# Design review: a minibinder for an EthD domain-containing protein

The target was an EthD domain-containing protein from Leotiomycetes, possibly a single domain of it, and the binder was an 88-residue miniprotein. All structures and outcomes here are computed predictions, with no affinity measurements behind them.

Target sequence: MSNFPRWPRNNTGFNNADNVERYLQEGGHRTWGLVIYRCTYDSDDDWNKFIDLFQHHTKQALEAYNGLGMMDSMSLTIVEDRPTLDDARTSFVREHFKHWAAAAAEMEQGEGVEPGLSQRYRYCIQVDDAALESMFDYGSRKYSNLGHVNLIQKDWEPYAHVPKEKEPVENPIEDCTLHDVGWMMISYTSVMVDEYCQLQEDGNWYTEYQRPPKVIRG

Starting design: MKISDRGFSPEARRAIREEIARLVRQLSANGVGELVEEFLELAKEVGRSLLFIYLVLKKILSKDPEEQREKLRRQIEFLRAKREERRR

Modelled complex:
């Protein structure tokens, strides 16, 4: 069945819903979206509000691109395991995600299907206490559009593209003194569509990357 | 996943190239033109798509000029590593 983009704005710019859809089709994939690791368990009510806000902003972004049909192929996979994930470090989440992603493409996309460069199998979201708290303006009891989530790169290795002796020493984050600590804080309102699209080929991480506590905004 | 411009019409590819040219002019005006040209040559050499080039340059332009320089250097280092993998 033919599956052409619904609203390509190719003569004026790019439609990111179409770009995500095109990338899915080229990879032979039928589902997209980032896996979310719940690493905060102090409030189920606030967690449920986060999930609603996250989905709301994803839907809004797709709607703005006339791409609301992409909701049908989006997978909202949430990993919850309080005993192991409450207050977990990004390194623990990365290892868990590596294990999950190793078999995920065939399980989700079909027998013999490779993960390729799908963002779904290269990055995951962690929501820790700070991320969840960032969704709310507690003084006004309103939601904040300035909130963030943590985006973790699965295959990050120290010194992957920079010689060790050339890497500056920075204040530690999770005991890591590198500039790139293998994760970044990113706007929760833009992560699922615009930033997902931005990260579609390997190497775009280096364009996006800012060391925490800076927040990448779309 | 394959690097692909196949999903774009000829008109769309022209529009993407025109937008890339605009981004290159703006980045060159910010003083990083030599780095942009090296990035473009490496990206083409290792076979990166037009969309990749566009997305990288668009994001880099959104940053302040000192950061633009650093991000271009990191991209060049990444692409050089990819080129070395192909040359083996």
């Amino acid at each position: 069945m033919s599956n052409f983009p619904r609203w390509p704005r190719n003569n004026t710019g790019f439609n990111n819903a179409d770009n995500v859809e095109r990338y899915l089709q080229e990879g032979g994939h039928r589902t997209w979206g980032l896996v979310i690791y719940r690493c905060t368990y102090d409030s189920d009510d606030d967690w449920n509000k986060f999930i609603d806000l996250f989905q709301h902003h994803t839907k809004q972004a797709l709607e703005a691109y006339n791409g609301l049909g992409m909701m049908d192929s989006m997978s909202l996979t949430i990993v919850e395991d309080r005993p192991t994930l409450d207050d977990a470090r990004t390194s623990f989440v990365r290892e868990h995600f590596k294990h999950w992603a190793a078999a995920a493409a065939e399980m989700e996309q079909g027998e013999g299907v490779e993960p390729g460069l799908s963002q779904r199998y290269r990055y995951c979201i962690q929501v820790d206490d700070a991320a969840l708290e960032s969704m709310f303006d507690y003084g006004s009891r309103k939601y904040s559009n300035l909130g963030h989530v943590n985006l973790i790169q699965k295959d990050w290795e120290p010194y992957a593209h920079v010689p060790k002796e050339k890497e500056p020493v920075e204040n530690p984050i999770e005991d890591c003194t590198l500039h790139d600590v293998g994760w970044m804080m990113i706007s929760y309102t833009s992560v699922m569509v615009d930033e997902y699209c931005q990260l579609q080929e390997d190497g775009n991480w280096y364009t996006e990357y800012q060391r925490p506590p800076k927040v990448i905004r779309g | 996943m394959k690097i692909s411009d196949r999903g774009f019409s000829p008109e769309a590819r022209r529009a993407i190239r025109e937008e890339i040219a605009r981004l290159v002019r703006q980045l060159s005006a910010n003083g990083v033109g030599e780095l942009v040209e090296e990035f473009l040559e490496l990206a083409k050499e290792v076979g990166r798509s037009l969309l990749f080039i566009y997305l990288v340059l668009k994001k880099i332009l959104s940053k302040d000029p000192e950061e633009q320089r650093e991000k271009l250097r990191r991209q060049i280092e990444f692409l050089r590593a990819k080129r070395e993998e192909r040359r083996r």

The starting binder sat with helices 3 and 4 against the target's stretch from Glu195 to Gln210. Binder Arg48, Lys59 and Lys82 formed salt bridges with acidic residues there, while Phe52, Leu55, Ile60 and Phe78 packed against the surface. On one flank, binder Ile16 and Tyr54 met target Phe14, and binder Phe8 lay on target Arg22.

Each step applied edits to the best design so far, called the reference, and was compared with it. Edited residues always belong to the binder.

## The N-terminal loop and the acidic surface

Step 1 changed Phe8 to His, Phe52 to Glu and Lys59 to Glu, and the modelled interaction got much weaker. No reliable pose emerged, so the new contacts were unknown. Phe52 had rested on target Glu201 and Asn204, and Lys59 had paired with target Glu195 and Glu208. Both new glutamates would have faced acids, making repulsion a plausible cause.

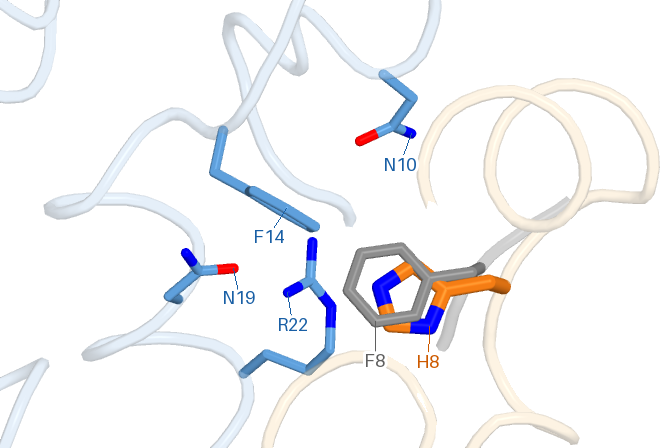
Phe8 to His, laid onto the earlier pose near target Asn19 and Arg22, with the old side chain gray, the new one orange and target residues blue. Each close-up shows one of several predicted models, with close polar atoms joined by dashes; the description keeps to bonds found in a majority of the models.

Step 2, Ser4 to Ile, Gly7 to Ala and Arg48 to Gln, weakened the modelled interaction. Ile4 gained packing on target Arg22 and Tyr23, and Ala7 on Arg22. Neutral Gln48, however, only grazed target Glu201 and Asp202, where arginine had formed salt bridges. The lost charge pairing may have outweighed the added packing.

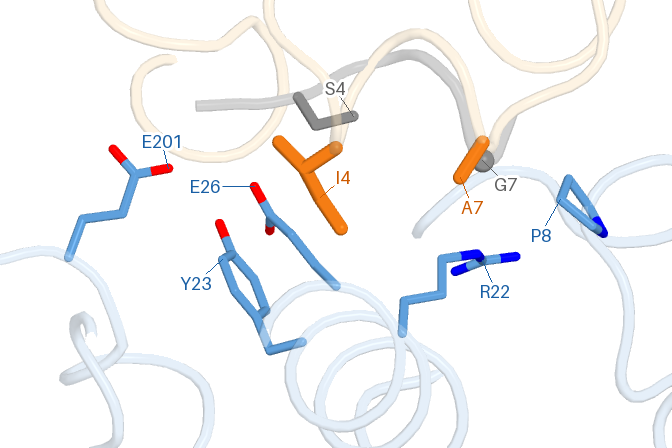
Ser4 to Ile and Gly7 to Ala near target Arg22, Tyr23 and Glu26.

With Lys2 to Tyr, Gly7 to His and Phe52 to Asn in step 3, the predicted interaction was far weaker. Tyr2 and His7 both reached target Glu26, and Asn52 hydrogen-bonded to target Glu201 and Asn204. Such bonds must compete with water, and they may have been poor compensation for the broad face of the phenyl ring.

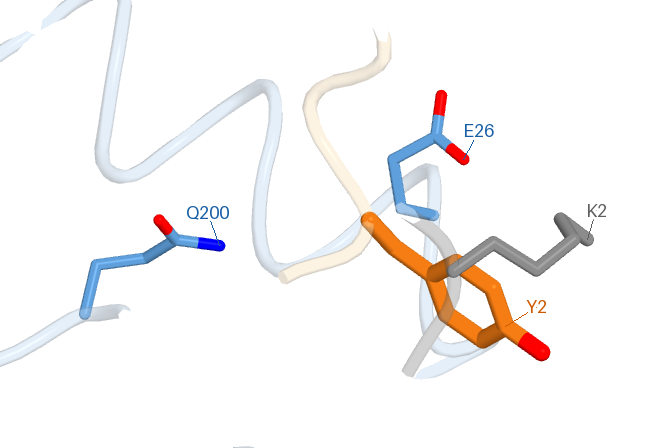
Lys2 to Tyr, with target Glu26 and Gln200.

Step 4 combined Ser4 to Thr, Lys63 to Met and Glu77 to Ala. The modelled interaction weakened sharply, leaving no dependable pose. All three original residues had been at the fringe of the interface, so their contacts did not explain the loss.

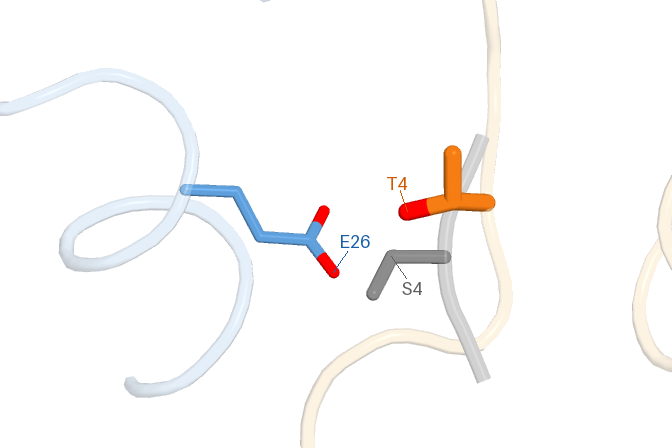
Ser4 to Thr beside target Glu26.

## Helices 3 and 4

In step 5, Ser49 to Gly, Tyr54 to Phe and Glu67 to Arg left the modelled interaction much weaker. Phe54 still packed on target Phe14, but Gly49 lost the serine's hydrogen bond to target Glu201. Arg67 gave up a hydrogen bond to target Gln210 and sat near the like charge of target Lys214. Either polar change could have contributed.

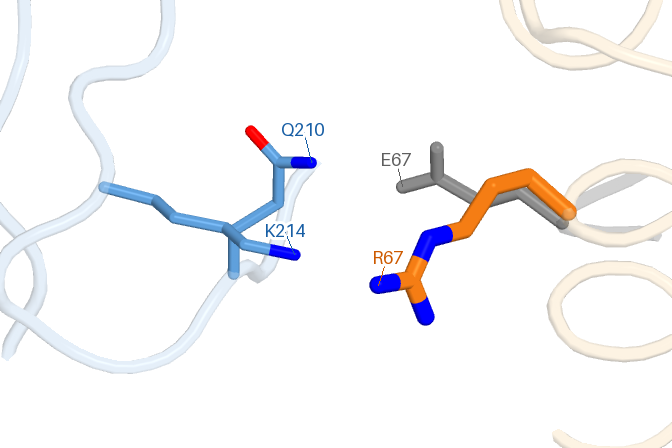
Glu67 to Arg, with target Gln210 and Lys214.

Step 6 made two helix 3 edits, Leu55 to Trp and Val56 to Thr, and the predicted interaction became far weaker. Trp55 kept the packing on target Cys197 and Gln198 but not the backbone hydrogen bond to Gln198. Thr56 hydrogen-bonded to target Asn204, which valine had only brushed. Elsewhere, binder Leu51 left target Asn19. This step could not separate the effect of the larger ring from that of the new hydroxyl.

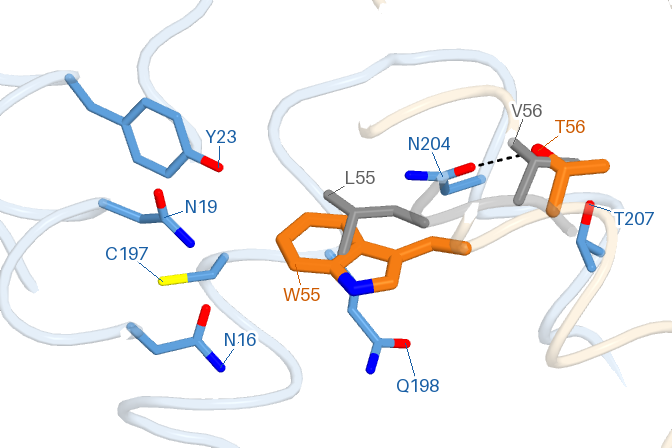
Leu55 to Trp and Val56 to Thr near target Cys197, Gln198, Asn204 and Thr207.

Arg48 to Met, Lys59 to Leu and Lys82 to Phe made up step 7, which greatly weakened the modelled interaction and gave no trustworthy pose. The original residues had formed salt bridges with target Glu195, Glu201, Asp202 and Glu208. Hydrophobic replacements would have left those carboxylates without charged partners, a likely reason for the loss.

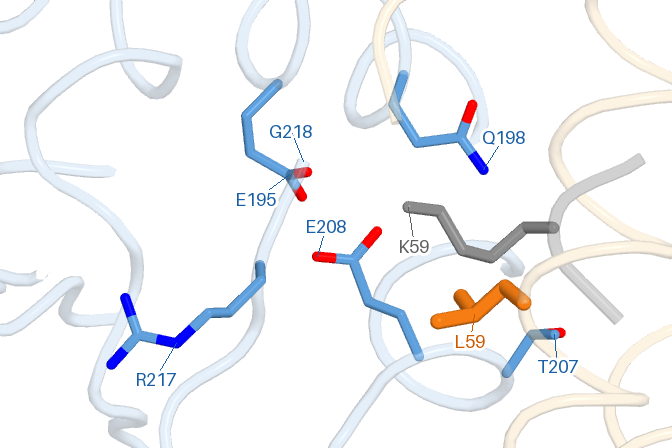
Lys59 to Leu near target Glu195, Gln198, Thr207 and Glu208.

Step 8 changed Phe8 to Leu, Leu55 to Trp and Val56 to Ala. The modelled interaction got stronger, and this design became the reference. Leu8 retained the packing on target Arg22, Trp55 lay on target Gln198, and Ala56 made only light contact with target Asn204 and Thr207. Binder Ile3 also gained packing on target Glu201. Since Trp55 had appeared in step 6 too, the difference lay with positions 8 and 56. A small neighbor may have let the tryptophan settle better, but Leu8 could also have been responsible.

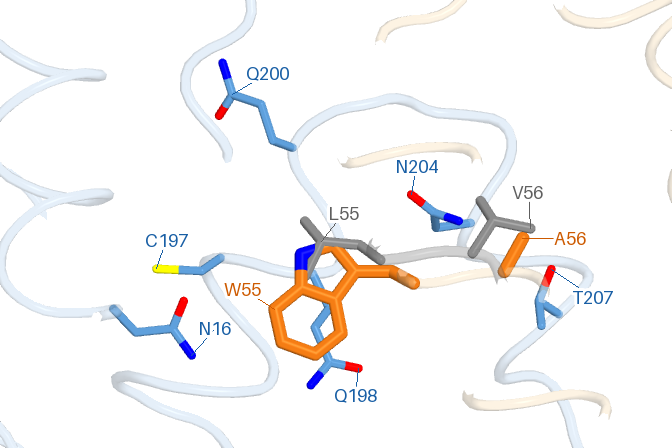
Leu55 to Trp and Val56 to Ala near target Gln198, Asn204 and Thr207.

Step 9 brought Glu70 to Phe and Arg74 to Gln in helix 4, and the predicted interaction strengthened, making this the new reference. Phe70 just reached target His179, where glutamate had made no lasting contact, and Gln74 packed on target Tyr206 as arginine had. Elsewhere, binder Ile3 gained target Tyr23, and binder Lys63 packed on target Gln210 as Glu67 lost its hydrogen bond there. These modest changes offered no clear explanation, and neither edit could be credited alone.

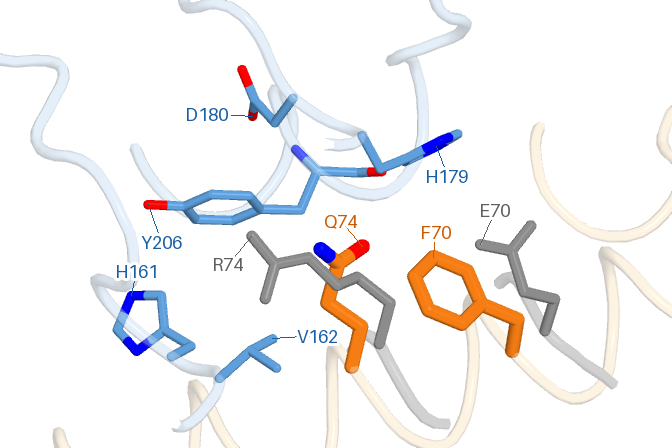
Arg74 to Gln and Glu70 to Phe near target His161, His179 and Tyr206.

## The N-terminus and the middle of helix 3

Step 10, Ile3 to Lys with Ala56 to Thr, gave a weaker modelled interaction. Ile3 had packed on target Tyr23, Leu117 and Gln200, with a backbone hydrogen bond to target Glu201. Lys3 instead bonded to the backbone of target Glu26. Thr56 stayed in marginal contact with target Asn204 and Thr207, while binder Lys59 lost its hydrogen bond to target Gln198 and binder Ile60 came off Thr207. Either the displaced terminus or the disturbed helix could have been at fault.

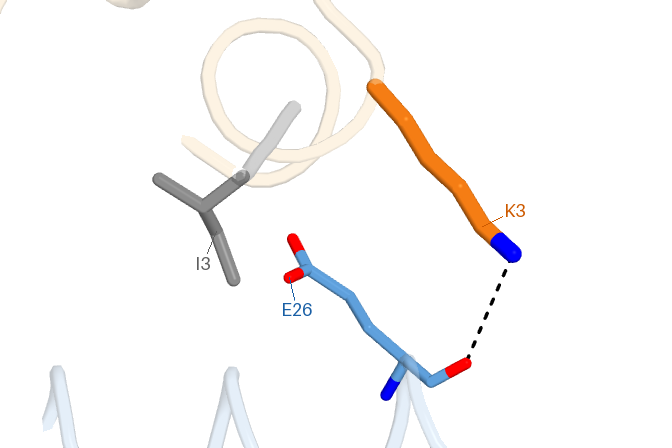
Ile3 to Lys beside target Glu26, with the old binder laid onto the new pose.

Step 11 paired Lys2 to Ser with Ala56 to Thr, and the modelled interaction was much weaker. Ser2 lost the lysine's faint contact with target Leu117 and Glu201, and binder Met1 and Ile3 also left Leu117. Thr56 hydrogen-bonded to target Asn204, as in step 6. Threonine is branched near the backbone and suits a helix less well than alanine, which may have mattered more than that bond.

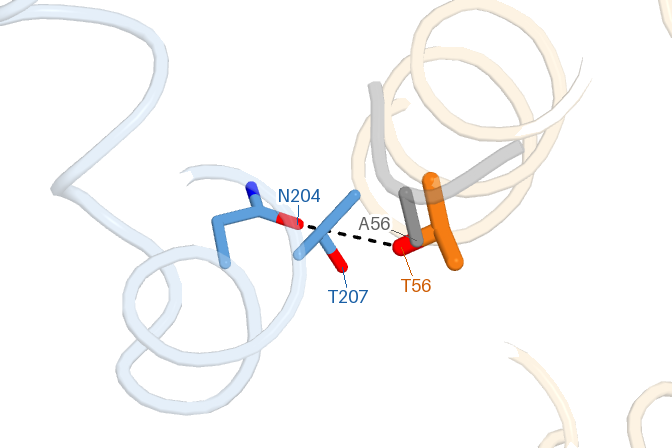
Ala56 to Thr, with target Asn204 and Thr207.

After Ser4 to Ile, Gly7 to Ala and Arg73 to Glu in step 12, the predicted interaction was essentially unchanged, and the reference stayed. Ile4 made no stable contact, the Ala7 backbone bonded to target Asn11, and Glu73 grazed target Lys166. Binder Met1 and Ile3 left target Leu117 at no evident cost. The same two loop edits had appeared in step 2, which pointed to Arg48 to Gln as the cause there, although the reference had since changed.

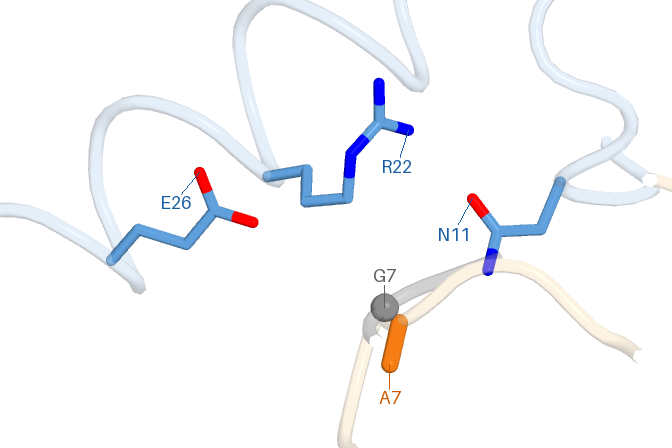
Gly7 to Ala, with target Asn11, Arg22 and Glu26.

Step 13 introduced Ser4 to Ile, Ala56 to Thr and Glu77 to Ile, and the modelled interaction weakened greatly. Ile4 again found no steady partner, Ile77 packed on target His161, which glutamate had barely reached, and Thr56 bonded to target Asn204. With Ile4 tolerated in step 12, suspicion fell on the other two edits. Every design carrying Thr56 had lost ground, though that edit never came alone.

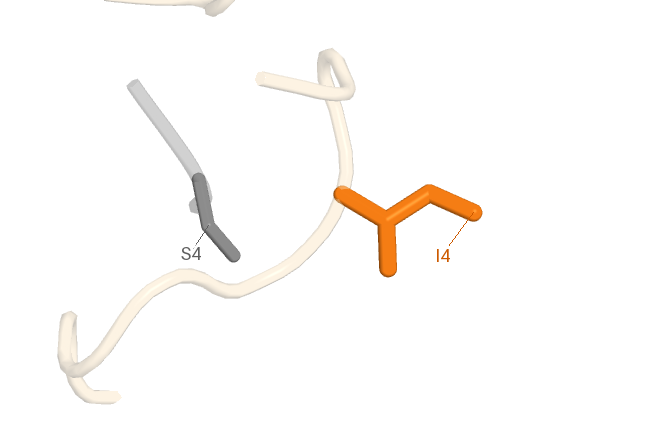
Ser4 to Ile, with the old binder laid onto the new pose and no target residue close enough to draw.

## Around target Glu201, Asp202 and Phe14

Step 14 changed Ser4 to Ile and Phe52 to Tyr. The modelled interaction held about level, and neither edit was kept. Ile4 skimmed target Glu26 as serine had, and Tyr52 reproduced the phenylalanine's packing on target Glu201, Gly203 and Asn204, suggesting that the shared ring was what counted. Binder Ile3 lost its packing on target Tyr23, Leu117 and Gln200, so those contacts appeared dispensable.

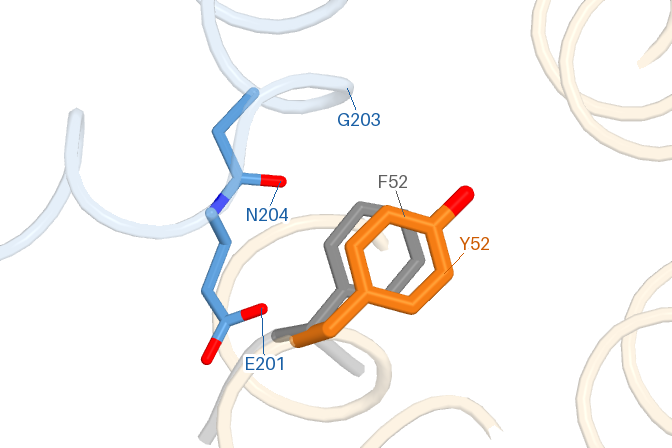
Phe52 to Tyr against target Glu201, Gly203 and Asn204.

In step 15, Met1 to Phe, Glu19 to Asp and Lys82 to Glu made the predicted interaction far weaker. Phe1 still packed on target Leu117, but the shorter Asp19 scarcely reached target Phe14. Glu82 lost the salt bridge to target Asp202, and binder Ser49, Phe52 and Lys59 also shed contacts. The charge reversal was the most plausible cause, though it was not isolated.

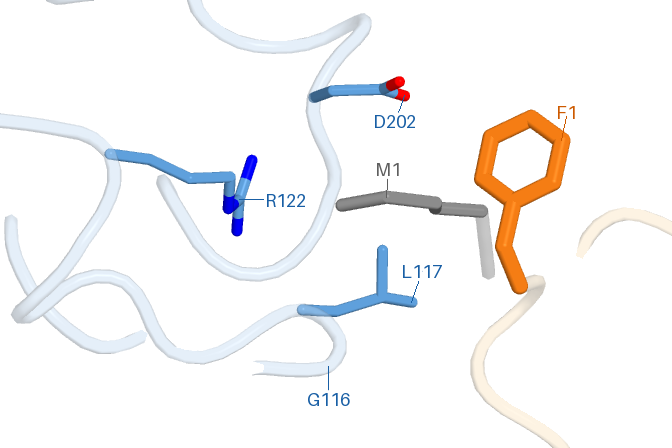
Met1 to Phe near target Gly116, Leu117 and Arg122.

Lys2 to Leu and Ile16 to Asn, in step 16, produced a much weaker modelled interaction. Leu2 had no steady contact. Asn16 of the binder still met target Phe14, but the pose shifted, bringing binder Leu51 onto Phe14 and taking binder Leu8 off target Arg22. A polar amide was probably a poorer partner than isoleucine for the aromatic ring.

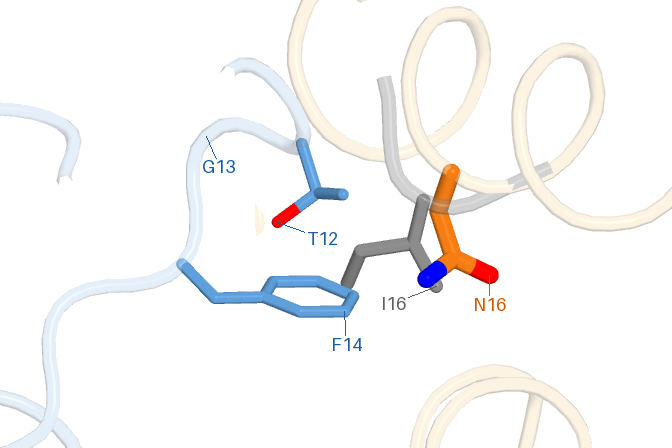
Ile16 to Asn beside target Thr12, Gly13 and Phe14.

Step 17 changed Phe52 to Ile and Gln75 to Leu, and the modelled interaction got far weaker. Ile52 kept target Glu201 and Asn204 but no longer covered Gly203. Leu75 could not make the glutamine's hydrogen bond to the Gly203 backbone, and it hardly touched target Thr207. Both edits thus withdrew from the same glycine, whose exposed backbone seemed to suit a flat ring and a polar partner.

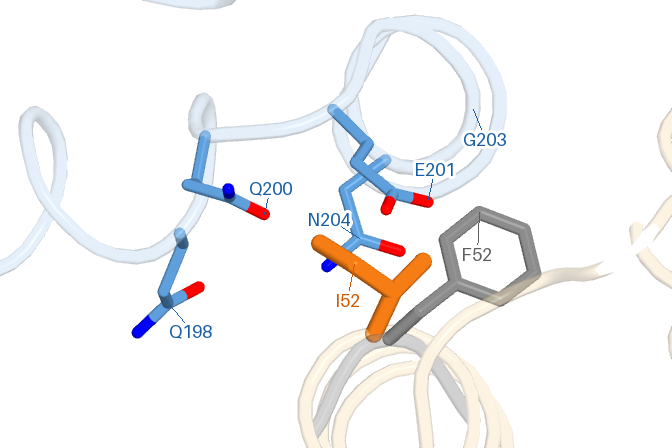
Phe52 to Ile near target Glu201, Gly203 and Asn204.

Step 18 combined Ile16 to Glu, Arg48 to Lys and Glu67 to Lys. The predicted interaction weakened severely, and no pose could be assigned with confidence. Glu16 would have put a charge against target Phe14. Lys48 kept the positive charge but lacked the broad guanidinium group that had engaged both target Glu201 and Asp202. Glu67 had only brushed target Tyr209, although a basic residue there had also accompanied the loss in step 5.

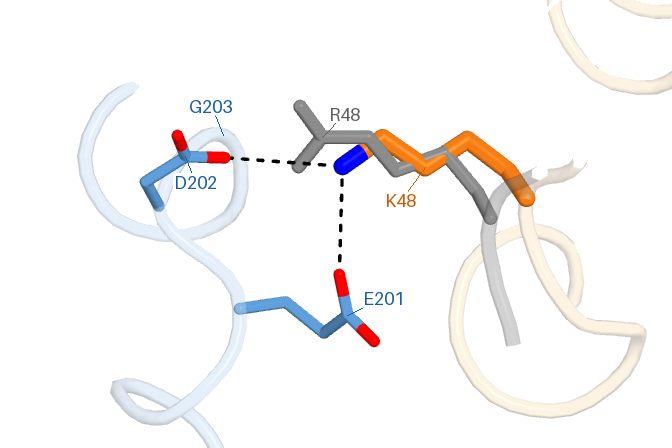
Arg48 to Lys, with target Glu201, Asp202 and Gly203.

## The resulting design

The best design overall came from step 9 and carried Phe8 to Leu, Leu55 to Trp, Val56 to Ala, Glu70 to Phe and Arg74 to Gln. Its modelled interaction was stronger than that of the starting design, and its interface was predicted with confidence.

Final design: MKISDRGLSPEARRAIREEIARLVRQLSANGVGELVEEFLELAKEVGRSLLFIYWALKKILSKDPEEQRFKLRQQIEFLRAKREERRR

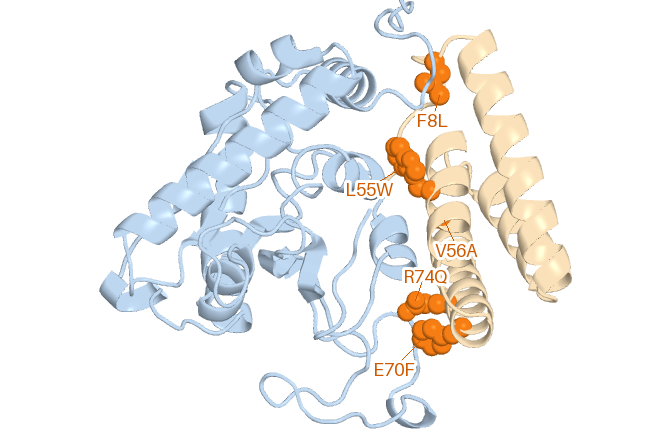
The whole final complex, with the target pale blue, the binder pale orange and the side chains that differ from the start shown as orange spheres.

## What this target wants from a binder

Every step combined edits, so these preferences were inferred from patterns. The predictions favored basic side chains facing the target's acids: binder Arg48 at Glu201 and Asp202, Lys59 at Glu195 and Glu208, and Lys82 at Asp202. Around target Glu201 to Asn204, they favored Phe or Tyr at binder position 52, with Ser49 and Gln75 supplying hydrogen bonds. Binder Phe78, never edited, packed on target His161, Asp202, Gly203 and Tyr206.

Over target Cys197 and Gln198, the favored pairing was binder Trp55 with a small Ala56, which arrived together with Leu8 on target Arg22. Target Phe14 appeared to prefer a hydrophobic residue at binder position 16. Binder Phe70 and Gln74 were favored as a pair, while loop positions 4 and 7 tolerated Ile and Ala without predicted gain.

The predictions argued against removing or reversing the basic charges, losing the ring at position 52, and placing Thr at 56, a polar residue at 16 or a basic one at 67. An extra hydrogen bond or peripheral contact was not by itself a sign of a stronger modelled interaction.